Researcher: The target is the DUF7693 domain-containing protein from Pseudomonas: MNTENHNDTPLGALTAREVCQVLREVVLGRRTMTKVGNQSWEQLYTCHFEVDVEGWRITIYNDCDELDYCERCVSPDGQLWEFDPGNRTDPVALLSTWEHQTLERTLKAL

The starting minibinder is: NILIIILLILIQRLKVRIRPIRDRLRAGEYVSEAEDDELYRLYGQNEKLVYELEREREREARRQARQ

Predicted complex (target, then binder):
């Protein structure tokens, strides 16, 4: 109850699996994903594309109109996951082929 | 905007170097420590270019809104 960590108010570490599960639930239609901003995935072609999934703020790299990797995610309670090139397990890499393709189509439709 | 085009070209050139390593890693194939280091470096360069592209897009949008 009173055992909170506030020395530097560090964000707790999300796992790639936790973020992948959020994305998977979007694919399955269990969670609603909206874009942050007014520009479409396809119009930008290459960008760090930001979406909101029911309070989860997720940044995804659009690699020339293709879904590449998840750059960053902040949970509704402030926990953080960030892509580390040295540890290349990212939430998008954990998706099945069908889930990857479906998420990509969903992103393009926003 | 010529700067946006240049940035997209530079990003494409990095993709040519990134994709072979990235695709092997995603397939669960062996990636050497040297290839790991190269991928890390290339992603760092790519991030700088993509953020500069995004900044230039914002500057361009502001210029158009003033018209």
């Amino acid at each position: 109850m009173n055992t909170e960590n506030h020395n530097d108010t560090p964000l707790g570490a999300l796992t790639a699996r936790e973020v992948c599960q959020v994305l998977r639930e979007v694919v399955l239609g269990r969670r609603t994903m909206t874009k942050v901003g007014n520009q479409s995935w396809e119009q930008l072609y290459t960008c760090h594309f930001e979406v909101d999934v029911e309070g989860w703020r997720i940044t995804i790299y659009n690699d020339c109109d293709e879904l590449d990797y998840c750059e960053r995610c902040v949970s509704p309670d402030g926990q953080l996951w960030e892509f580390d090139p040295g540890n290349r397990t990212d939430p998008v890499a954990l998706l099945s082929t069908w889930e990857h393709q479906t998420l990509e189509r969903t992103l393009k439709a926003l | 905007n010529i700067l946006i085009i240049i940035l997209l070209i530079l990003i494409q050139r990095l993709k040519v170097r990134i994709r072979p390593i990235r695709d092997r890693l995603r397939a669960g194939e062996y990636v050497s420590e040297a290839e790991d280091d190269e991928l890390y470096r290339l992603y760092g360069q790519n991030e700088k270019l993509v953020y500069e592209l995004e900044r230039e897009r914002e500057r361009e949008a502001r210029r158009q809104a003033r018209q």

Modeller: All structures and binding outcomes here come from computation, not experiment.

Researcher: What does the binder replacement E47R do in helix 2?

Modeller: E47 has no contacts to cite, since the starting design lacks a reliable placement. Predicted affinity rises, and this candidate becomes the incumbent. R47 lies against target Y69, E71 and F83 and forms a salt bridge with E71. Reversing the charge probably turns repulsion into attraction.

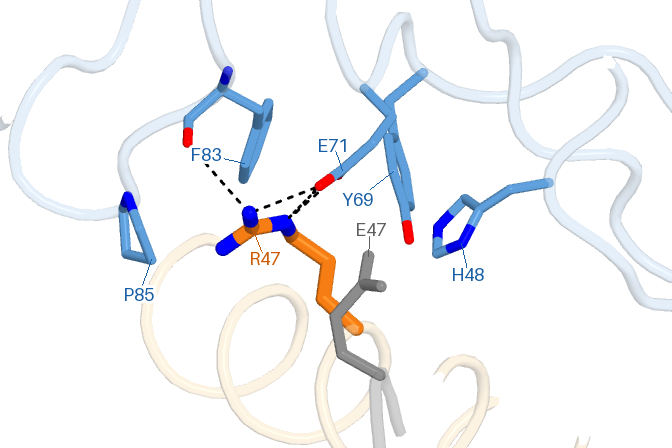
E47R beside target Y69, E71 and F83, with the old side chain gray, the new one orange and target residues blue. Dashes in these pictures mark polar contacts in a single prediction; a bond that most other predictions lack is treated as absent in the text.

Researcher: Binder Y43 hydrogen-bonds to target D68 and rests against D68, Y69 and F83. What about Y43L?

Modeller: It underperforms in silico, and the binder is no longer placed with confidence. Leucine is hydrophobic but lacks the ring and hydroxyl that seem to suit this aromatic and acidic patch.

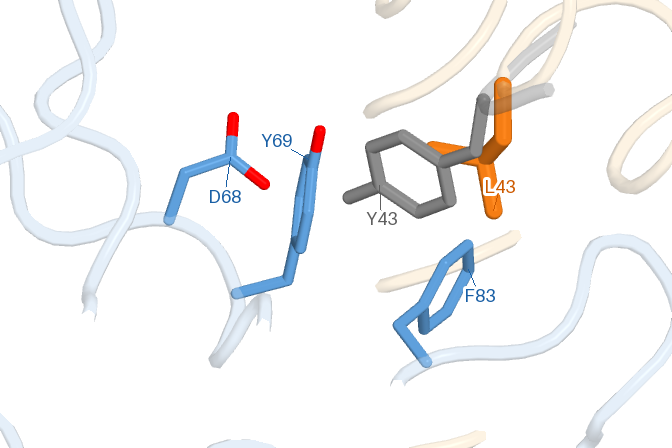
Y43L beside target D68, Y69 and F83.

Researcher: Suppose that tyrosine changes through Y43M, together with V50S. Binder V50 touches target C47, H48 and Y61.

Modeller: The pair is predicted to bind worse. M43 meets target F83 and R88 but not D68 or Y69, while S50 keeps only Y61, adding a hydrogen bond. Salt bridges from binder R22 to target E66 and binder D37 to target R88 also disappear. Either replacement could be responsible.

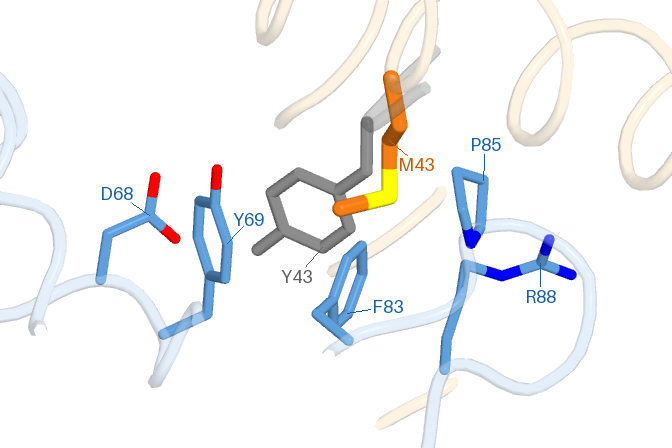
Y43M with target D68, Y69, F83 and R88.

Researcher: And I11F with Y40F? Binder I11, in helix 1, touches target T46. Binder Y40 sits against target F83, P85 and R88 and hydrogen-bonds to the R88 backbone.

Modeller: Predicted affinity falls sharply, and no dependable binding mode remains. Extra bulk at 11 or the missing hydroxyl at 40 might explain it, but the effects cannot be separated.

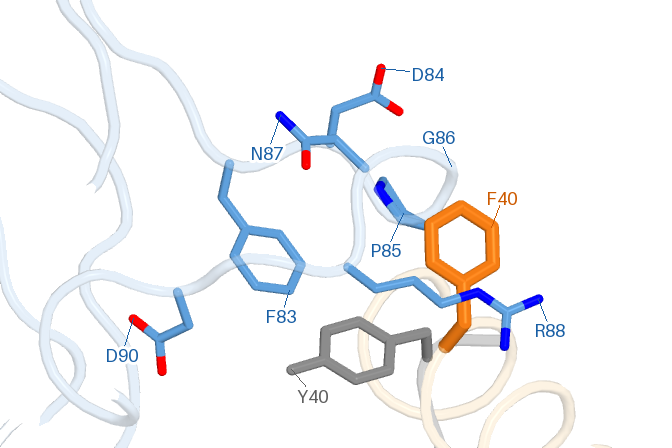
Y40F laid onto the earlier design's pose, near target F83, P85 and R88.

Researcher: Binder N46 leans on target Y61. How does N46Q fare?

Modeller: It is expected to reduce affinity. Q46 still touches Y61, and binder E54 gains contact with target C47 and a hydrogen bond to H48. These contacts do not explain the decline.

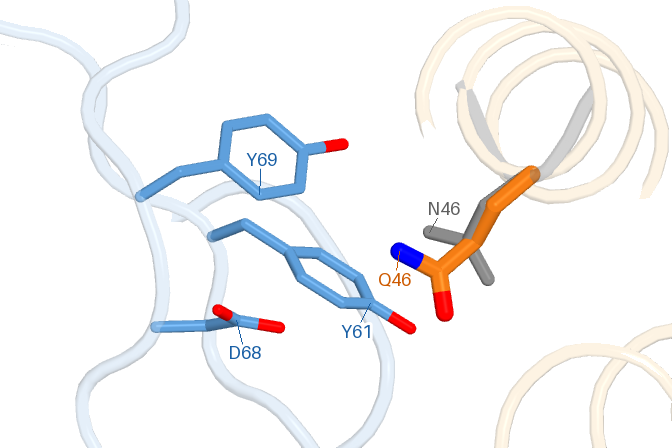
N46Q near target Y61, D68 and Y69.

Researcher: What of R47T with V50Q? Binder R47 engages target Y69, E71 and F83, and V50 covers target C47, H48 and Y61.

Modeller: This is predicted to destabilize the complex greatly, leaving the binder's position uncertain. Threonine cannot supply the salt bridge, and glutamine puts a longer, polar group where valine fits. Both may contribute.

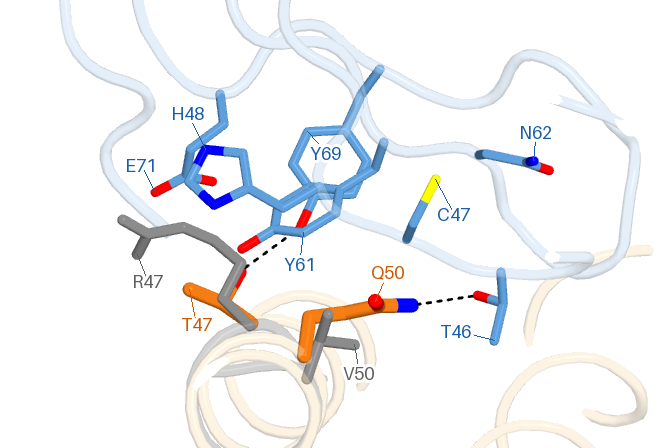
V50Q and R47T with target C47, H48, Y61, Y69 and E71.

Researcher: What if R47Q alone replaces the partner of target E71?

Modeller: The candidate underperforms in silico and has no trustworthy pose. Glutamine is fairly long but neutral, which suggests that simply avoiding a negative charge here is not enough.

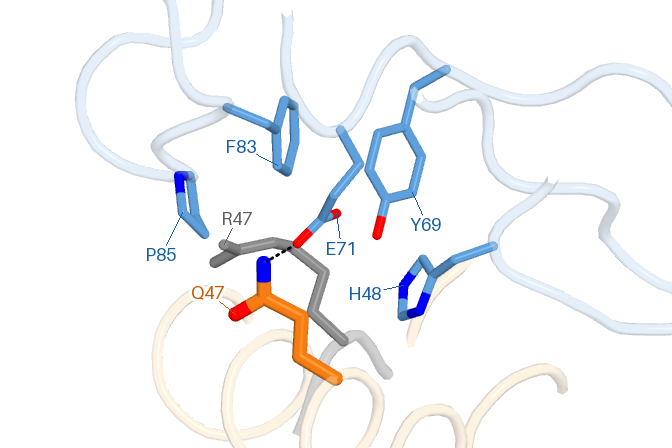
R47Q beside target Y69, E71 and F83.

Researcher: And R47K, facing the same target residues, Y69, E71 and F83?

Modeller: Predicted affinity falls. Lysine keeps the E71 salt bridge but loses both aromatic neighbours, and binder R22 no longer pairs with target E66. Arginine's broad, flat guanidinium group probably provides packing as well as charge.

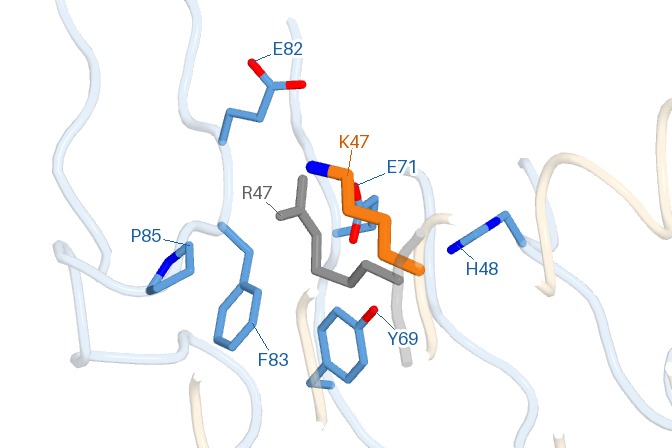
R47K with target Y69, E71 and F83.

Researcher: Binder Y51 rests on target H48 and E71, hydrogen-bonding to the latter. What happens with Y51N?

Modeller: It is predicted to bind worse, so the incumbent still carries only E47R. N51 merely grazes H48, although binder E54 gains contacts with target C47 and H48. Asparagine is probably too small to cover the surface under the ring.

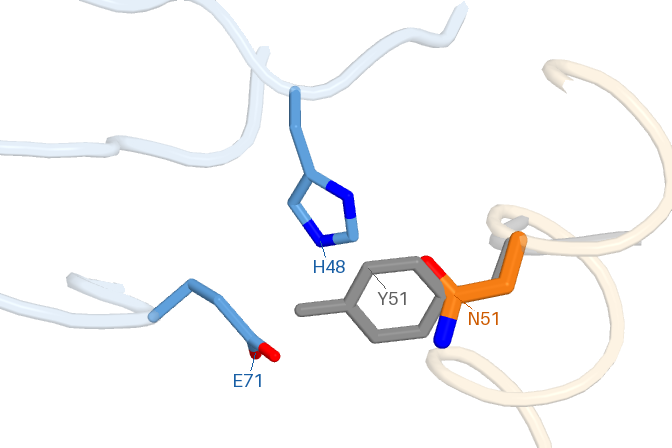
Y51N beside target H48 and E71.

Researcher: How about Y51F at that site, combined with K15R? Binder K15, in helix 1, touches target D63 and C64 and forms a salt bridge with D63.

Modeller: Predicted affinity rises sharply, and both replacements enter the incumbent. R15 keeps lysine's contacts, while F51 stays against target H48 and E71 without the hydrogen bond. Binder R19 gains a hydrogen bond to the target D63 backbone and packing with E66, and binder R26 bonds to target H100, though binder R22 loses its bridge to D63. Helix 1 may sit more favorably, but neither replacement can be credited alone.

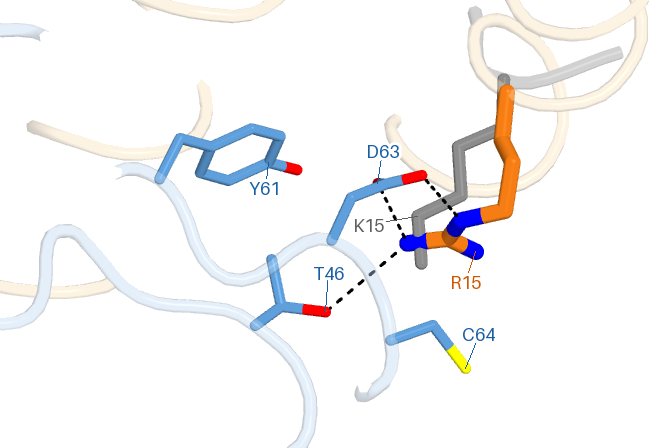
K15R near target T46, Y61, D63 and C64.

Researcher: Consider R19S with L53S. Binder R19 forms salt bridges with target D63 and E66, and binder L53, in helix 2, touches target T46.

Modeller: The pair underperforms in silico by a wide margin, with no reliable placement. Serine can reproduce neither the charge pairing nor the hydrophobic packing, and either loss could matter.

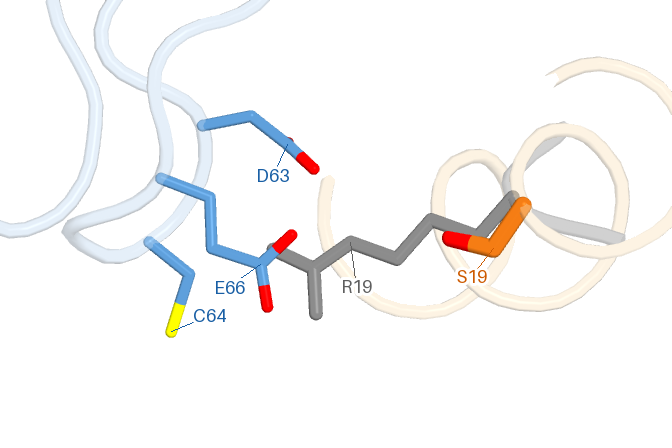
R19S laid onto the earlier design's pose, near target D63, C64 and E66.

Researcher: What about Y40W with R47S? Binder Y40 lies against target F83, P85 and R88, while R47 touches target Y69 and F83 and pairs with E71.

Modeller: Together they are expected to reduce affinity. W40 keeps F83 and R88 but loses P85, and S47 offers only a hydrogen bond to E71. Binder R26 also leaves target H100. Losing arginine is a plausible cause, so tryptophan's own effect stays unknown.

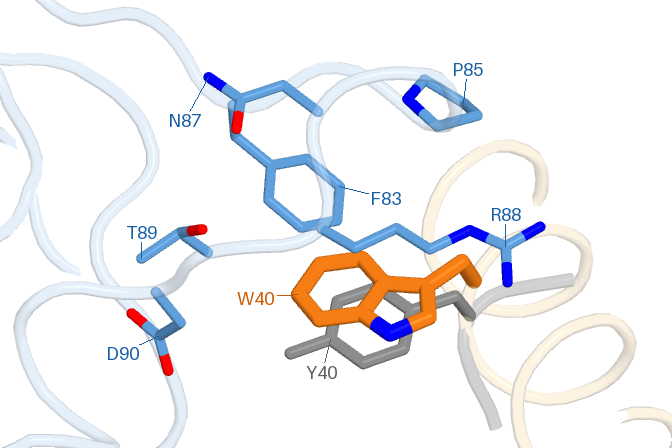
Y40W with target F83, P85 and R88.

Researcher: What does L53M do, where the binder's leucine meets target T46?

Modeller: Predicted affinity is essentially unchanged, and the incumbent keeps leucine. M53 also rests on T46, suggesting that another hydrophobic side chain of similar size can serve here.

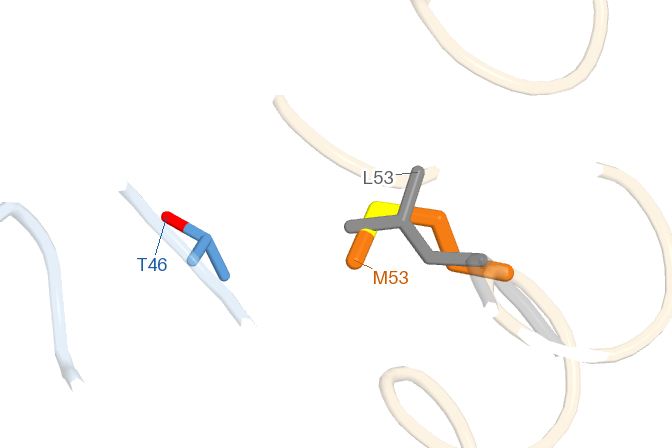
L53M beside target T46.

Researcher: In the incumbent, N46 both touches and hydrogen-bonds to target Y61. What follows from N46D?

Modeller: It is predicted to bind far worse. D46 hardly reaches Y61. Binder R15 trades target C64 for Y61 and D68, and binder R19 loses its bond to the target D63 backbone. A negative charge probably suits this acidic region poorly and disturbs the neighbouring arginines.

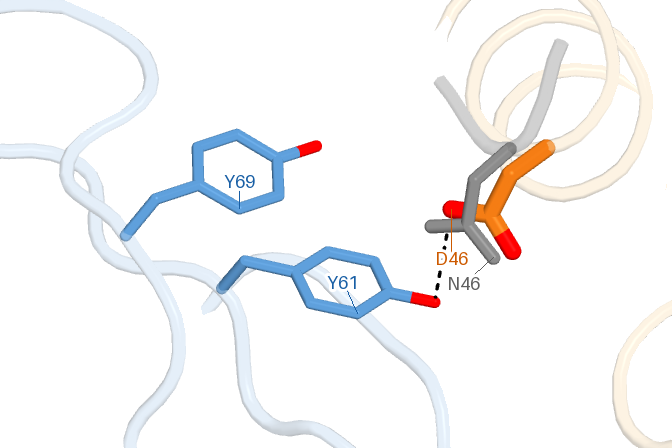
N46D near target Y61 and Y69.

Researcher: And R47K with E54N? Binder R47 contacts target Y69, E71 and F83, while binder E54 lies against target H48, hydrogen-bonding to its side chain and backbone.

Modeller: Predicted affinity falls steeply. K47 keeps the E71 bridge and bonds to the F83 backbone but loses the aromatic packing. N54 retains only the bond to the H48 side chain, and binder R26 parts from target H100. Lysine alone underperforms in an earlier background, so E54N cannot take all the blame.

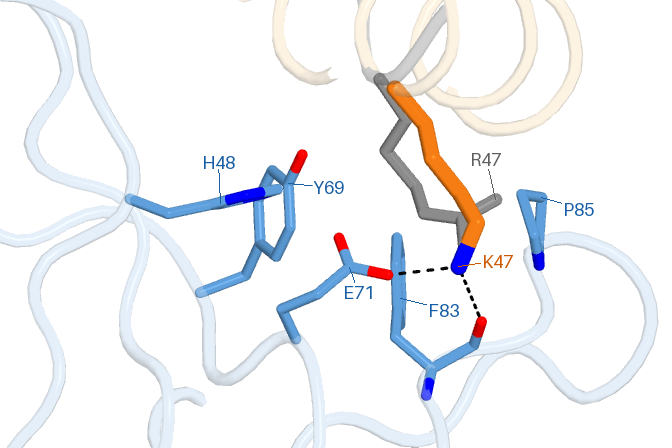
R47K among target H48, Y69, E71 and F83.

Researcher: What if L53R changes the binder leucine that rests on target T46?

Modeller: That is predicted to destabilize the complex severely. R53 hydrogen-bonds to the T46 backbone instead of packing against the residue. Binder I11 loses T46 as L8 gains it, and the helix 1 arginines shift partners. Given the tolerance for methionine, this spot seems to prefer nonpolar contact.

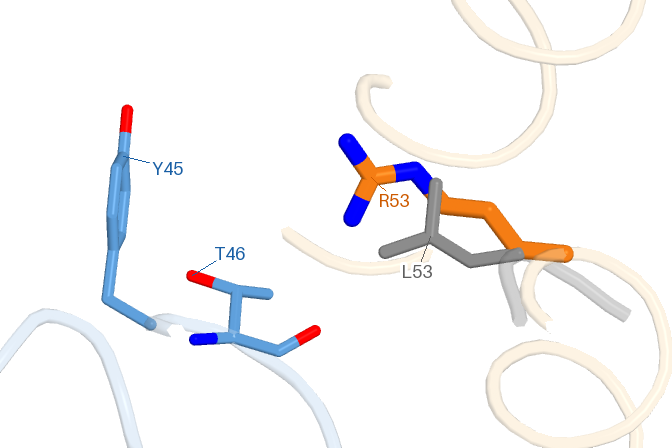
L53R beside target Y45 and T46.

Researcher: How does N46Q fare in the present incumbent, where N46 touches and hydrogen-bonds to target Y61?

Modeller: It outperforms the incumbent in silico and is carried forward. Q46 lies against Y61 without the hydrogen bond. Binder L8 gains packing with target T46, binder R47 with target E71, and binder R57 bonds to the target Y45 backbone. The same replacement underperforms before K15R and Y51F are present, so its value depends on context, perhaps through a small shift in how the helices sit.

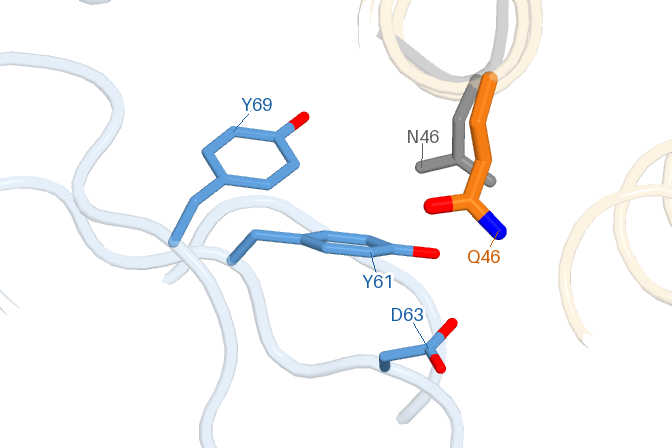
N46Q with target Y61, D63 and Y69.

Researcher: Binder F51 covers target H48 and E71. What does F51S do?

Modeller: It is expected to reduce affinity, so phenylalanine stays. S51 makes no lasting target contact, and binder R47 loses its packing with target E71 while gaining a bond to the F83 backbone. As with asparagine, a small polar residue seems unable to stand in for the ring.

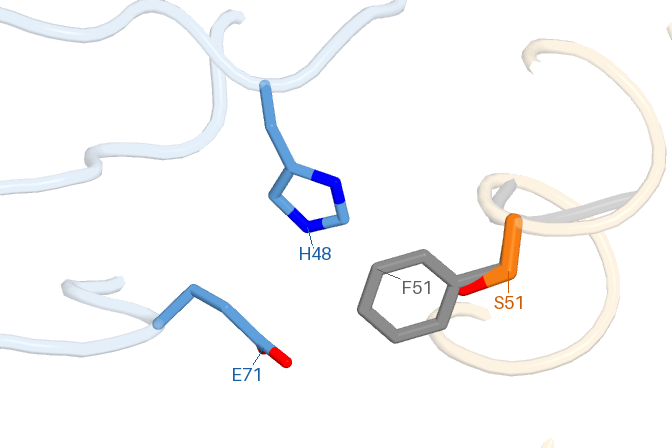
F51S beside target H48 and E71.

Researcher: Which design is best overall?

Modeller: The one carrying K15R, N46Q, E47R and Y51F, which is predicted to bind far better than the start and has a confidently modelled interface. Its sequence is: NILIIILLILIQRLRVRIRPIRDRLRAGEYVSEAEDDELYRLYGQQRKLVFELEREREREARRQARQ

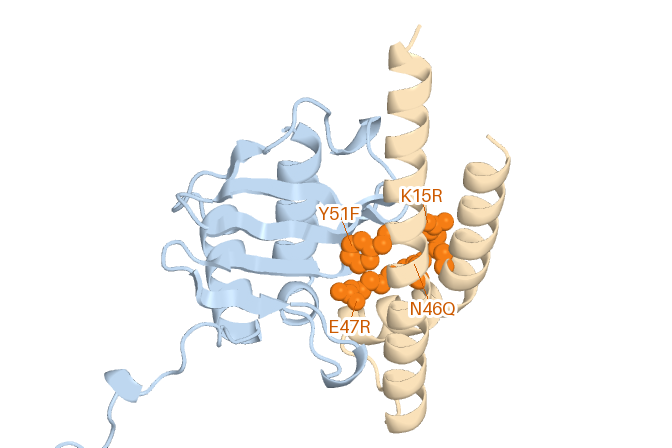
The final complex, with the target pale blue, the binder pale orange and the side chains from K15R, N46Q, E47R and Y51F as orange spheres.

Researcher: What does this target want from a binder?

Modeller: The predictions favor positive charge facing its acidic residues. Arginine at binder position 47 has the clearest support, pairing with target E71 while lying against Y69 and F83, a combination lysine does not reproduce. On helix 1, R15, R19, R22 and R26 line up with target D63, E66 and D68, although no candidate isolates their individual contributions.

They also favor aromatic rings along helix 2: tyrosine at 43 for target D68, Y69 and F83, and a ring at 51 for target H48 and E71, where the hydroxyl appears dispensable. Position 53 suits leucine or methionine against target T46. Position 46 suits a neutral amide beside target Y61, with glutamine preferred only once R15 and F51 are present. Binder I11, Y40, V50 and E54 look worth keeping, though that evidence comes from paired replacements.

The predictions disfavor acidic residues at binder positions 46 and 47, arginine at 53, leucine at 43 and small polar side chains at 51. They also suggest that a new hydrogen bond is no assurance of making up for lost packing, and that a rejected replacement can merit another look after the rest of the interface changes.